User: An arginine juts from a helix of my target, a helix-turn-helix domain-containing protein from uncultured Cohaesibacter sp., right where my 93-residue minibinder is modelled to sit.

Target: MTNDHPVRAYRKKHDLSSREAGRLFGCAGSTIDRLEQEGRAPSPELMQRMIDVSDGELLPNDFYKLPKPSNQTAA

Starting binder: RVKEIEEKYKRKIKKAKSADEVIELLRRLQEEVKGLPEKDKSRILIKIAFVVADELSPEEKKKLLKIAKEKLKKSKDKPSRKFLKQLISLLSQ

Folding the sequences together gives this model.
Amino acid sequence: MTNDHPVRAYRKKHDLSSREAGRLFGCAGSTIDRLEQEGRAPSPELMQRMIDVSDGELLPNDFYKLPKPSNQTAA
Amino acid sequence: RVKEIEEKYKRKIKKAKSADEVIELLRRLQEEVKGLPEKDKSRILIKIAFVVADELSPEEKKKLLKIAKEKLKKSKDKPSRKFLKQLISLLSQ
């Protein structure tokens, strides 16, 4: 059992590439790759789409512990 | 077996001539996958939803989107609701 990012776990469970997951959630595949690589929570808008489309397989609580999107803190 | 169902319905969707035919094919697909593990069922349904979104004309997608939203309002079954939400998301792009 690896400690996978929730989005990575979701897309692997459903046999989806990051591009396909992005298509399903309405974002670029590179956005999915960045979230997983950096271990970050998605933006509020993207998170809501993920929750709605997954119909409860992804929940706000899955992302609560993750760093929020904070590109401004790249020091 | 999972791949066989996926390929069969990809071919059927590509041959479909109307949104009504697509709706019937999706209904049959849901029946055919009912006995499969949830992982396999979800994979097939999502992949077929991509094909539907890619193959239908804008007019056909508009009709299917309307039908899917109506069915979602009435659906209480979690697996059906999940699929409908996925389909609606892809058709709305």
């Amino acid at each position: 059992m690896t400690n996978d990012h929730p989005v990575r776990a979701y897309r692997k469970k459903h046999d989806l590439s990051s591009r396909e997951a992005g298509r399903l959630f309405g974002c670029a595949g590179s956005t999915i790759d960045r979230l997983e690589q950096e271990g970050r929570a998605p933006s509020p808008e993207l998170m809501q789409r993920m929750i709605d489309v997954s119909d409860g397989e992804l929940l706000p609580n899955d992302f609560y512990k993750l760093p929020k999107p904070s590109n401004q803190t790249a020091a | 077996r999972v791949k066989e169902i996926e390929e069969k319905y990809k071919r059927k969707i590509k041959k479909a001539k109307s949104a009504d035919e697509v709706i019937e094919l999706l209904r049959r697909l849901q029946e055919e996958v009912k006995g499969l593990p949830e992982k396999d069922k979800s994979r097939i349904l999502i992949k077929i939803a991509f094909v539907v979104a890619d193959e239908l004309s804008p007019e056909e997608k508009k009709k299917l989107l309307k039908i899917a939203k109506e069915k979602l309002k009435k659906s209480k079954d979690k697996p059906s609701r999940k699929f409908l939400k996925q389909l609606i998301s892809l058709l709305s792009q």

How do they meet?

Reply: Binder helix 3 lies along target Asp15, Leu16, Glu20 and that arginine, Arg23. Binder helix 5 reaches target Arg23, Leu24 and the acidic Asp52, Asp55 and Glu57. All structures and effects on binding here are computed judgments of the interface, not measurements. Each mutant is compared with the template, the best design so far.

User: Binder Phe50, in helix 3, rests against target Glu20 and Arg23. Is it true that Phe50Leu would leave binding unaffected?

Reply: Yes, predicted binding is essentially unaffected, so the template stays. Leucine touches the same pair, suggesting that a smaller hydrophobic group can cover their side-chain carbons. Elsewhere, binder Ile46 gains contact with target Leu24, while binder Lys85 loses its salt bridge to target Asp52.

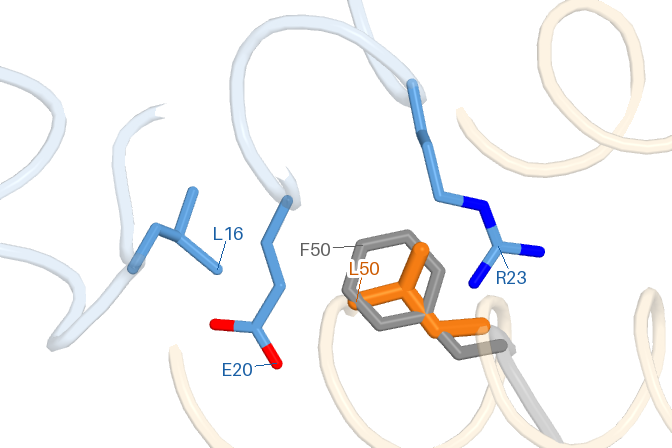
Phe50Leu, with the old side chain gray, the new one orange, and target Leu16, Glu20 and Arg23 blue. Dashes in these pictures mark polar contacts in a single prediction; the text follows the consensus of the predictions, so the two can differ.

User: Binder Ser89, in helix 5, hydrogen-bonds to the backbone of target Leu24. Would Ser89Asp bind better or worse than the template?

Reply: Worse, by prediction, and no reliable pose emerges. A plausible reason is that aspartate cannot donate a hydrogen bond as serine's hydroxyl can.

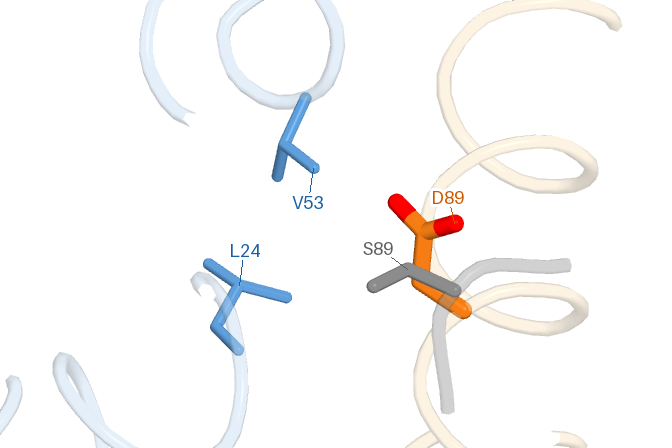
Ser89Asp beside target Leu24 and Val53.

User: Does Phe50Arg, replacing the ring against target Glu20 and Arg23, outperform the template?

Reply: No, it is predicted to underperform by a wide margin, with its placement uncertain. Arginine could in principle pair with target Glu20, but it probably sacrifices hydrophobic packing and repels target Arg23.

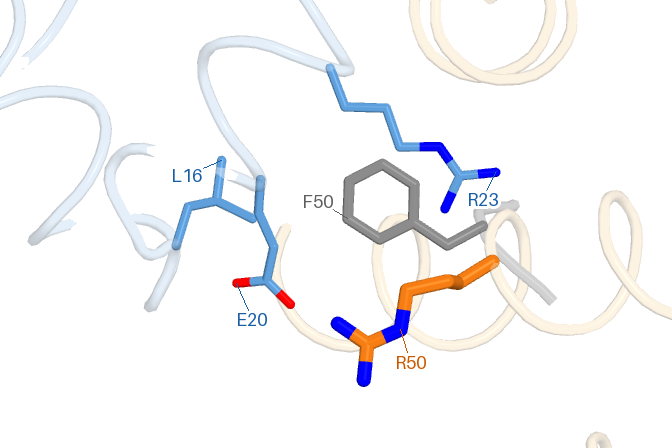
Phe50Arg laid onto the template's pose, with target Leu16, Glu20 and Arg23.

User: Gln93, at the binder's tail, hydrogen-bonds to the backbone of target Arg23. Would Gln93Met leave binding unchanged?

Reply: Yes, computed binding is about the same, and glutamine stays. Methionine leans on target Gly26 instead, perhaps trading one modest contact for another.

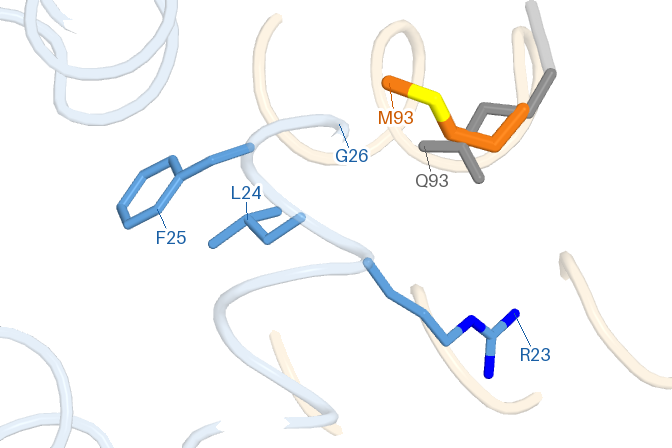
Gln93Met with target Arg23, Leu24, Phe25 and Gly26.

User: Binder Glu59, in helix 4, has no lasting contact with the target. Would Glu59Lys bind better or worse?

Reply: Neither, in the prediction. Lysine also finds no steady partner, which likely explains why reversing the charge matters so little.

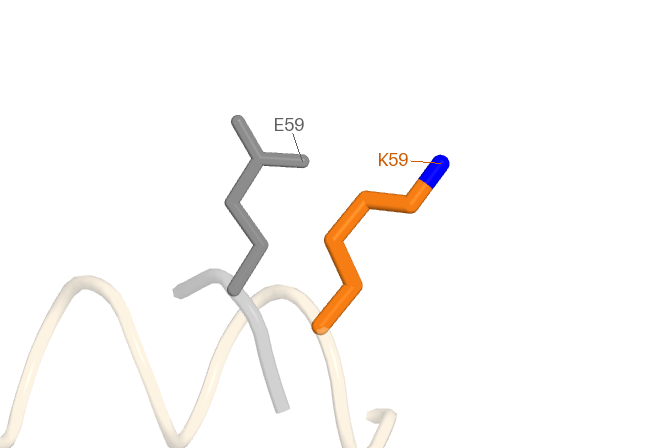
Glu59Lys, with no target residue near enough to draw.

User: In binder helix 3, Ile46 touches target Leu16, and Asp54 forms a salt bridge with target Arg23. Does Ile46His with Asp54Trp outperform the template?

Reply: No, it is expected to bind far worse, and its contacts cannot be trusted. A more polar group against leucine or the loss of an ion pair could be responsible, but this mutant cannot separate them.

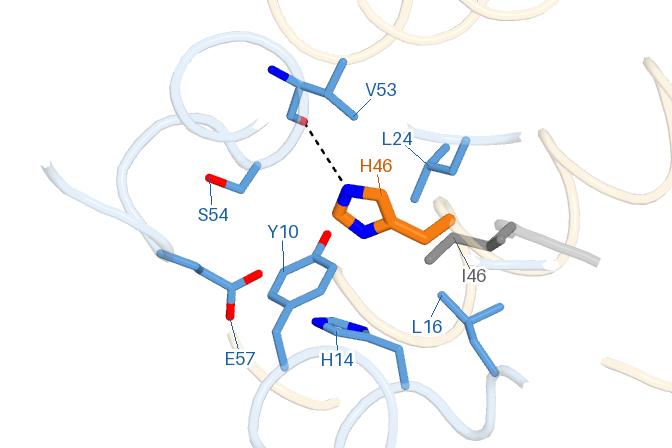
Ile46His amid target residues including His14, Leu16 and Leu24.

User: Binder Ser42, in helix 3, only grazes target His14. Is binding indifferent to Ser42Tyr?

Reply: Essentially yes, as modelled, so serine stays. Tyrosine also just brushes that histidine. Hydrogen bonds appear from binder Lys82 to target His14 and from binder Gln86 to target Tyr10, and the contacts do not explain why these bring no gain.

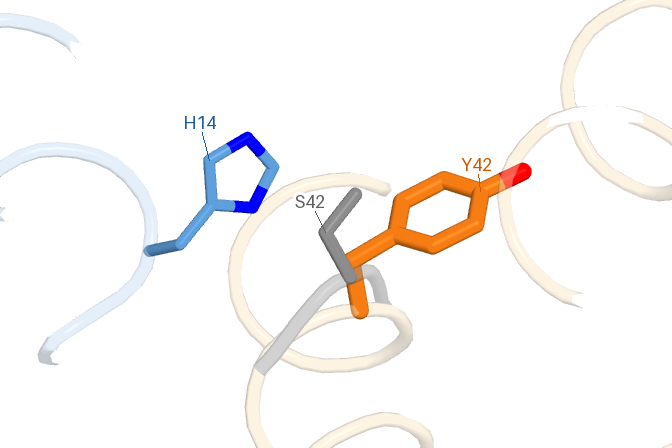
Ser42Tyr next to target His14.

User: Binder Phe50 covers target Glu20 and Arg23, while binder Lys82, in helix 5, touches target Asp55 and pairs with Glu57. Would Phe50Trp with Lys82Asn bind better or worse?

Reply: Worse than the template, by prediction, with no dependable pose. Tryptophan may be too bulky, or asparagine may weaken the helix, but neither edit can be singled out.

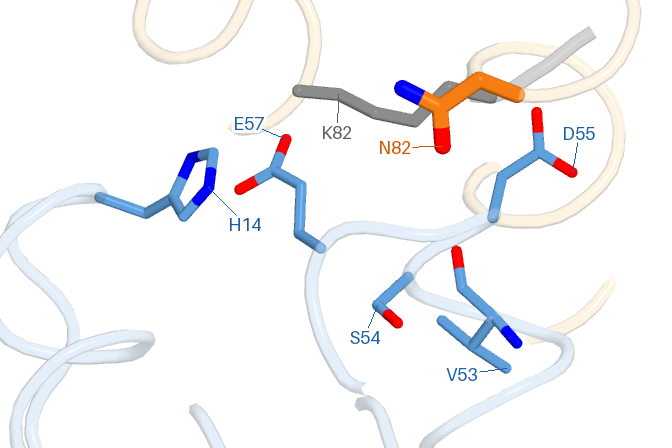
Lys82Asn with target His14, Val53, Ser54, Asp55 and Glu57.

User: Does Lys82Val alone, replacing that same lysine beside target Asp55 and Glu57, outperform the template?

Reply: Yes, it is predicted to bind better and becomes the template. Valine still touches target Asp55, but the salt bridge to Glu57 is gone. The contacts do not explain the gain; possibly an exposed ion pair is worth little, and a compact side chain costs less to immobilize.

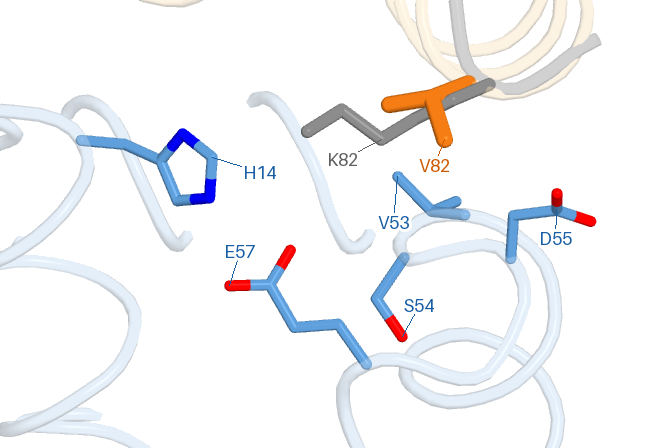
Lys82Val with target His14, Val53, Ser54, Asp55 and Glu57.

User: Binder Lys39, in helix 3, has no consistent target partner. Is it true that Lys39Asp would make no difference?

Reply: Yes, expected binding hardly moves, and the edit is not kept. Aspartate does form a salt bridge with target Lys13, but water probably competes well at this edge of the interface.

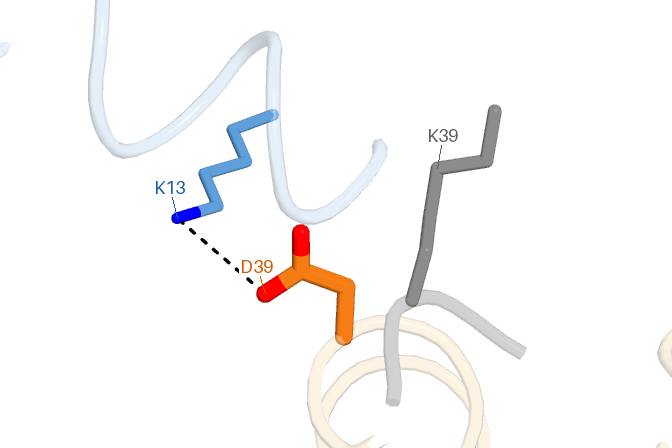
Lys39Asp and target Lys13.

User: Binder Ile46 now sits against target Leu16 and Leu24, and binder Leu90, in helix 5, against target Arg23 and Leu24. Would Ile46Arg with Leu90Trp bind better or worse?

Reply: Far worse, as computed, and the complex has no clear arrangement. Burying a charge among leucines or crowding them with tryptophan could each disrupt the packing, so the blame cannot be divided.

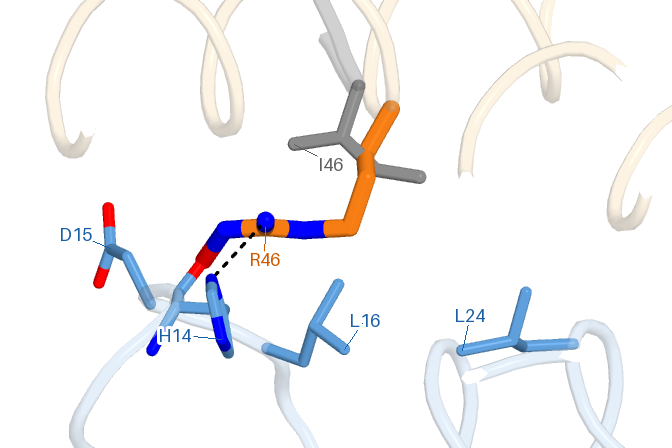
Ile46Arg with target His14, Asp15, Leu16 and Leu24.

User: Binder Gln86, in helix 5, hydrogen-bonds to target Tyr10 and touches Leu24. Does Gln86Ser outperform the template?

Reply: Yes, predicted binding improves, and the edit joins Lys82Val in the template. Serine only skims target Leu24 and Val53. However, binder Ile46, Phe50 and Arg81 gain contacts with target His14, Leu24 and Asp55, respectively, while binder Val82 leaves that aspartate. The smaller side chain may let its neighbors settle closer.

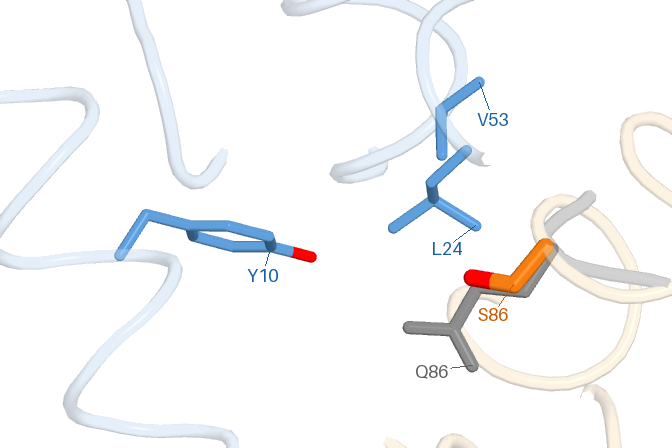
Gln86Ser with target Tyr10, Leu24 and Val53.

User: Binder Arg43, in helix 3, lies against target His14 and Asp15, forming a salt bridge with the latter. Would Arg43Lys leave binding unaffected?

Reply: Yes, modelled binding is much the same, so arginine stays. Lysine touches only target Asp15, without the salt bridge, suggesting that this pairing contributes little.

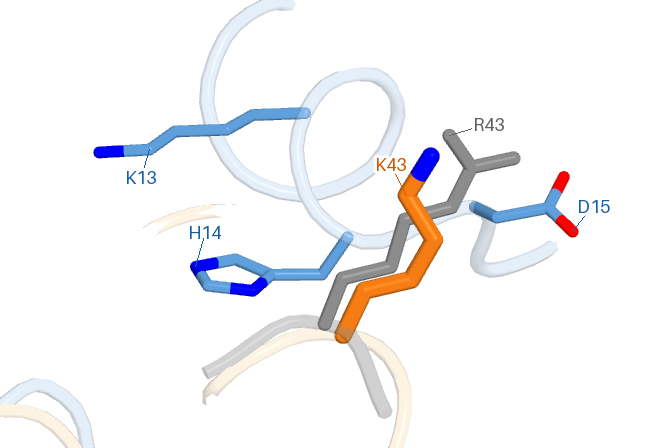
Arg43Lys with target Lys13, His14 and Asp15.

User: Arg1, at the binder's tip, has no steady target contact. Binder Lys78, in helix 5, meets target Asp55 through packing, a salt bridge and a hydrogen bond to its backbone. Would Arg1Ser with Lys78Arg bind better or worse?

Reply: Better, by prediction, and both edits enter the template. Binder Ser1 remains unengaged. Binder Arg78 keeps the backbone bond, loses the salt bridge and lies against target Glu57, while binder Val82 gains target Ser54. Arginine's broad tip may suit this acidic loop, though neither edit is tested alone.

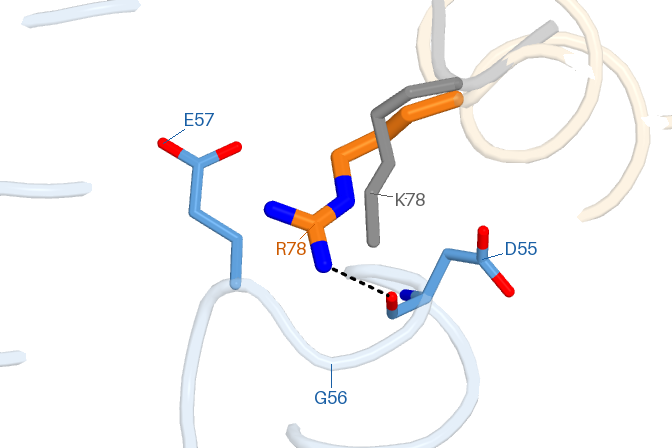
Lys78Arg with target Asp55, Gly56 and Glu57.

User: Binder Ser89 still bonds to the backbone of target Leu24. Does Ser89Leu outperform the template?

Reply: No, it is predicted to underperform. Leucine reaches target Val53 but gives up the hydrogen bond. Since aspartate also fares worse here, a small hydrogen-bond donor seems to suit this position.

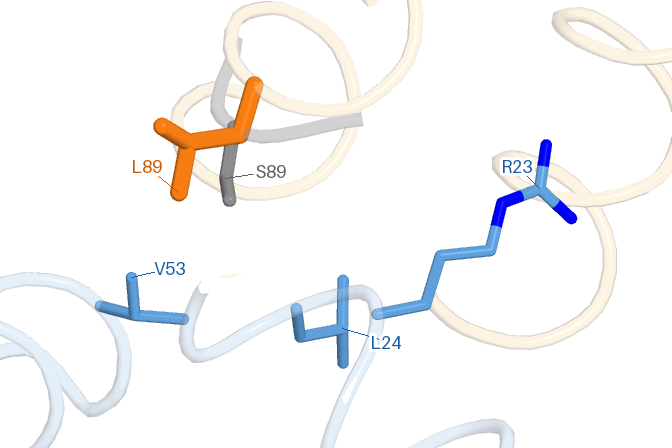
Ser89Leu with target Arg23, Leu24 and Val53.

User: Binder Phe50 now spans target Leu16, Glu20, Arg23 and Leu24, and binder Gln93 still bonds to that arginine's backbone. Would Phe50Val with Gln93Thr leave binding unaffected?

Reply: No, binding is expected to drop. Valine reaches only target Glu20, threonine scarcely meets target Arg23, and binder Glu6 comes near the like-charged target Asp15. Lost packing is a plausible cause, though the edits' separate effects are unknown.

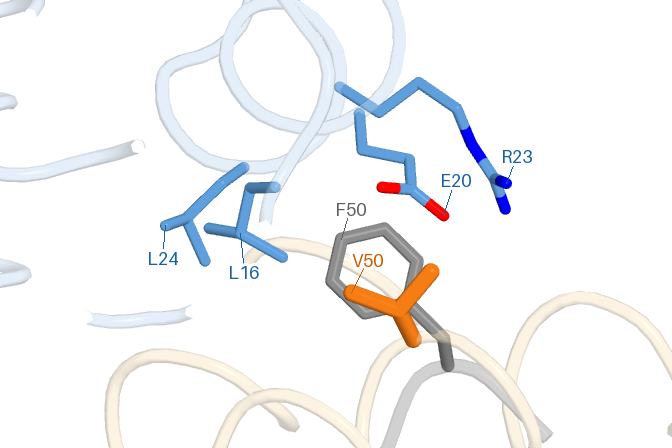
Phe50Val with target Leu16, Glu20, Arg23 and Leu24.

User: Which design comes out best overall?

Reply: The template carrying Arg1Ser, Lys78Arg, Lys82Val and Gln86Ser. It is predicted to bind far better than the starting design, with a confidently modelled interface.

Final binder: SVKEIEEKYKRKIKKAKSADEVIELLRRLQEEVKGLPEKDKSRILIKIAFVVADELSPEEKKKLLKIAKEKLKKSKDRPSRVFLKSLISLLSQ

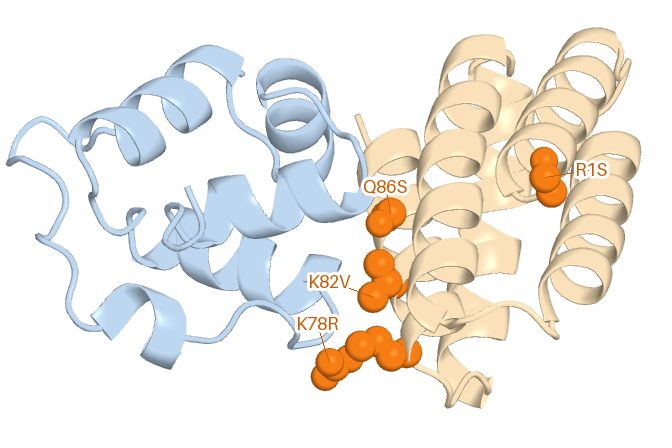
The final complex, with the target pale blue, the binder pale orange and the changed side chains as orange spheres.

User: What does this target want from a binder?

Reply: The predictions favor a hydrophobic center, with binder Ile46, Phe50 and Leu90 covering target Leu16, Leu24 and Arg23. Leucine also serves at position 50 in the starting design.

Around that center, the favored design has binder Ser89 hydrogen-bonded to the backbone of target Leu24. Salt bridges join binder Lys47 to target Glu20, binder Asp54 to target Arg23, and binder Arg81 and Lys85 to target Asp55, although none of these bridges is tested alone. In binder helix 5, the predictions prefer compact valine at 82 and serine at 86, and possibly arginine at 78.

They disfavor arginine at binder position 50 and aspartate or leucine at 89. Paired edits also caution against polar, oversized or much shortened side chains in the center. Adding or removing a salt bridge at binder positions 39 and 43 changes predicted binding little, so close fit appears to matter more than extra charge pairs at the rim.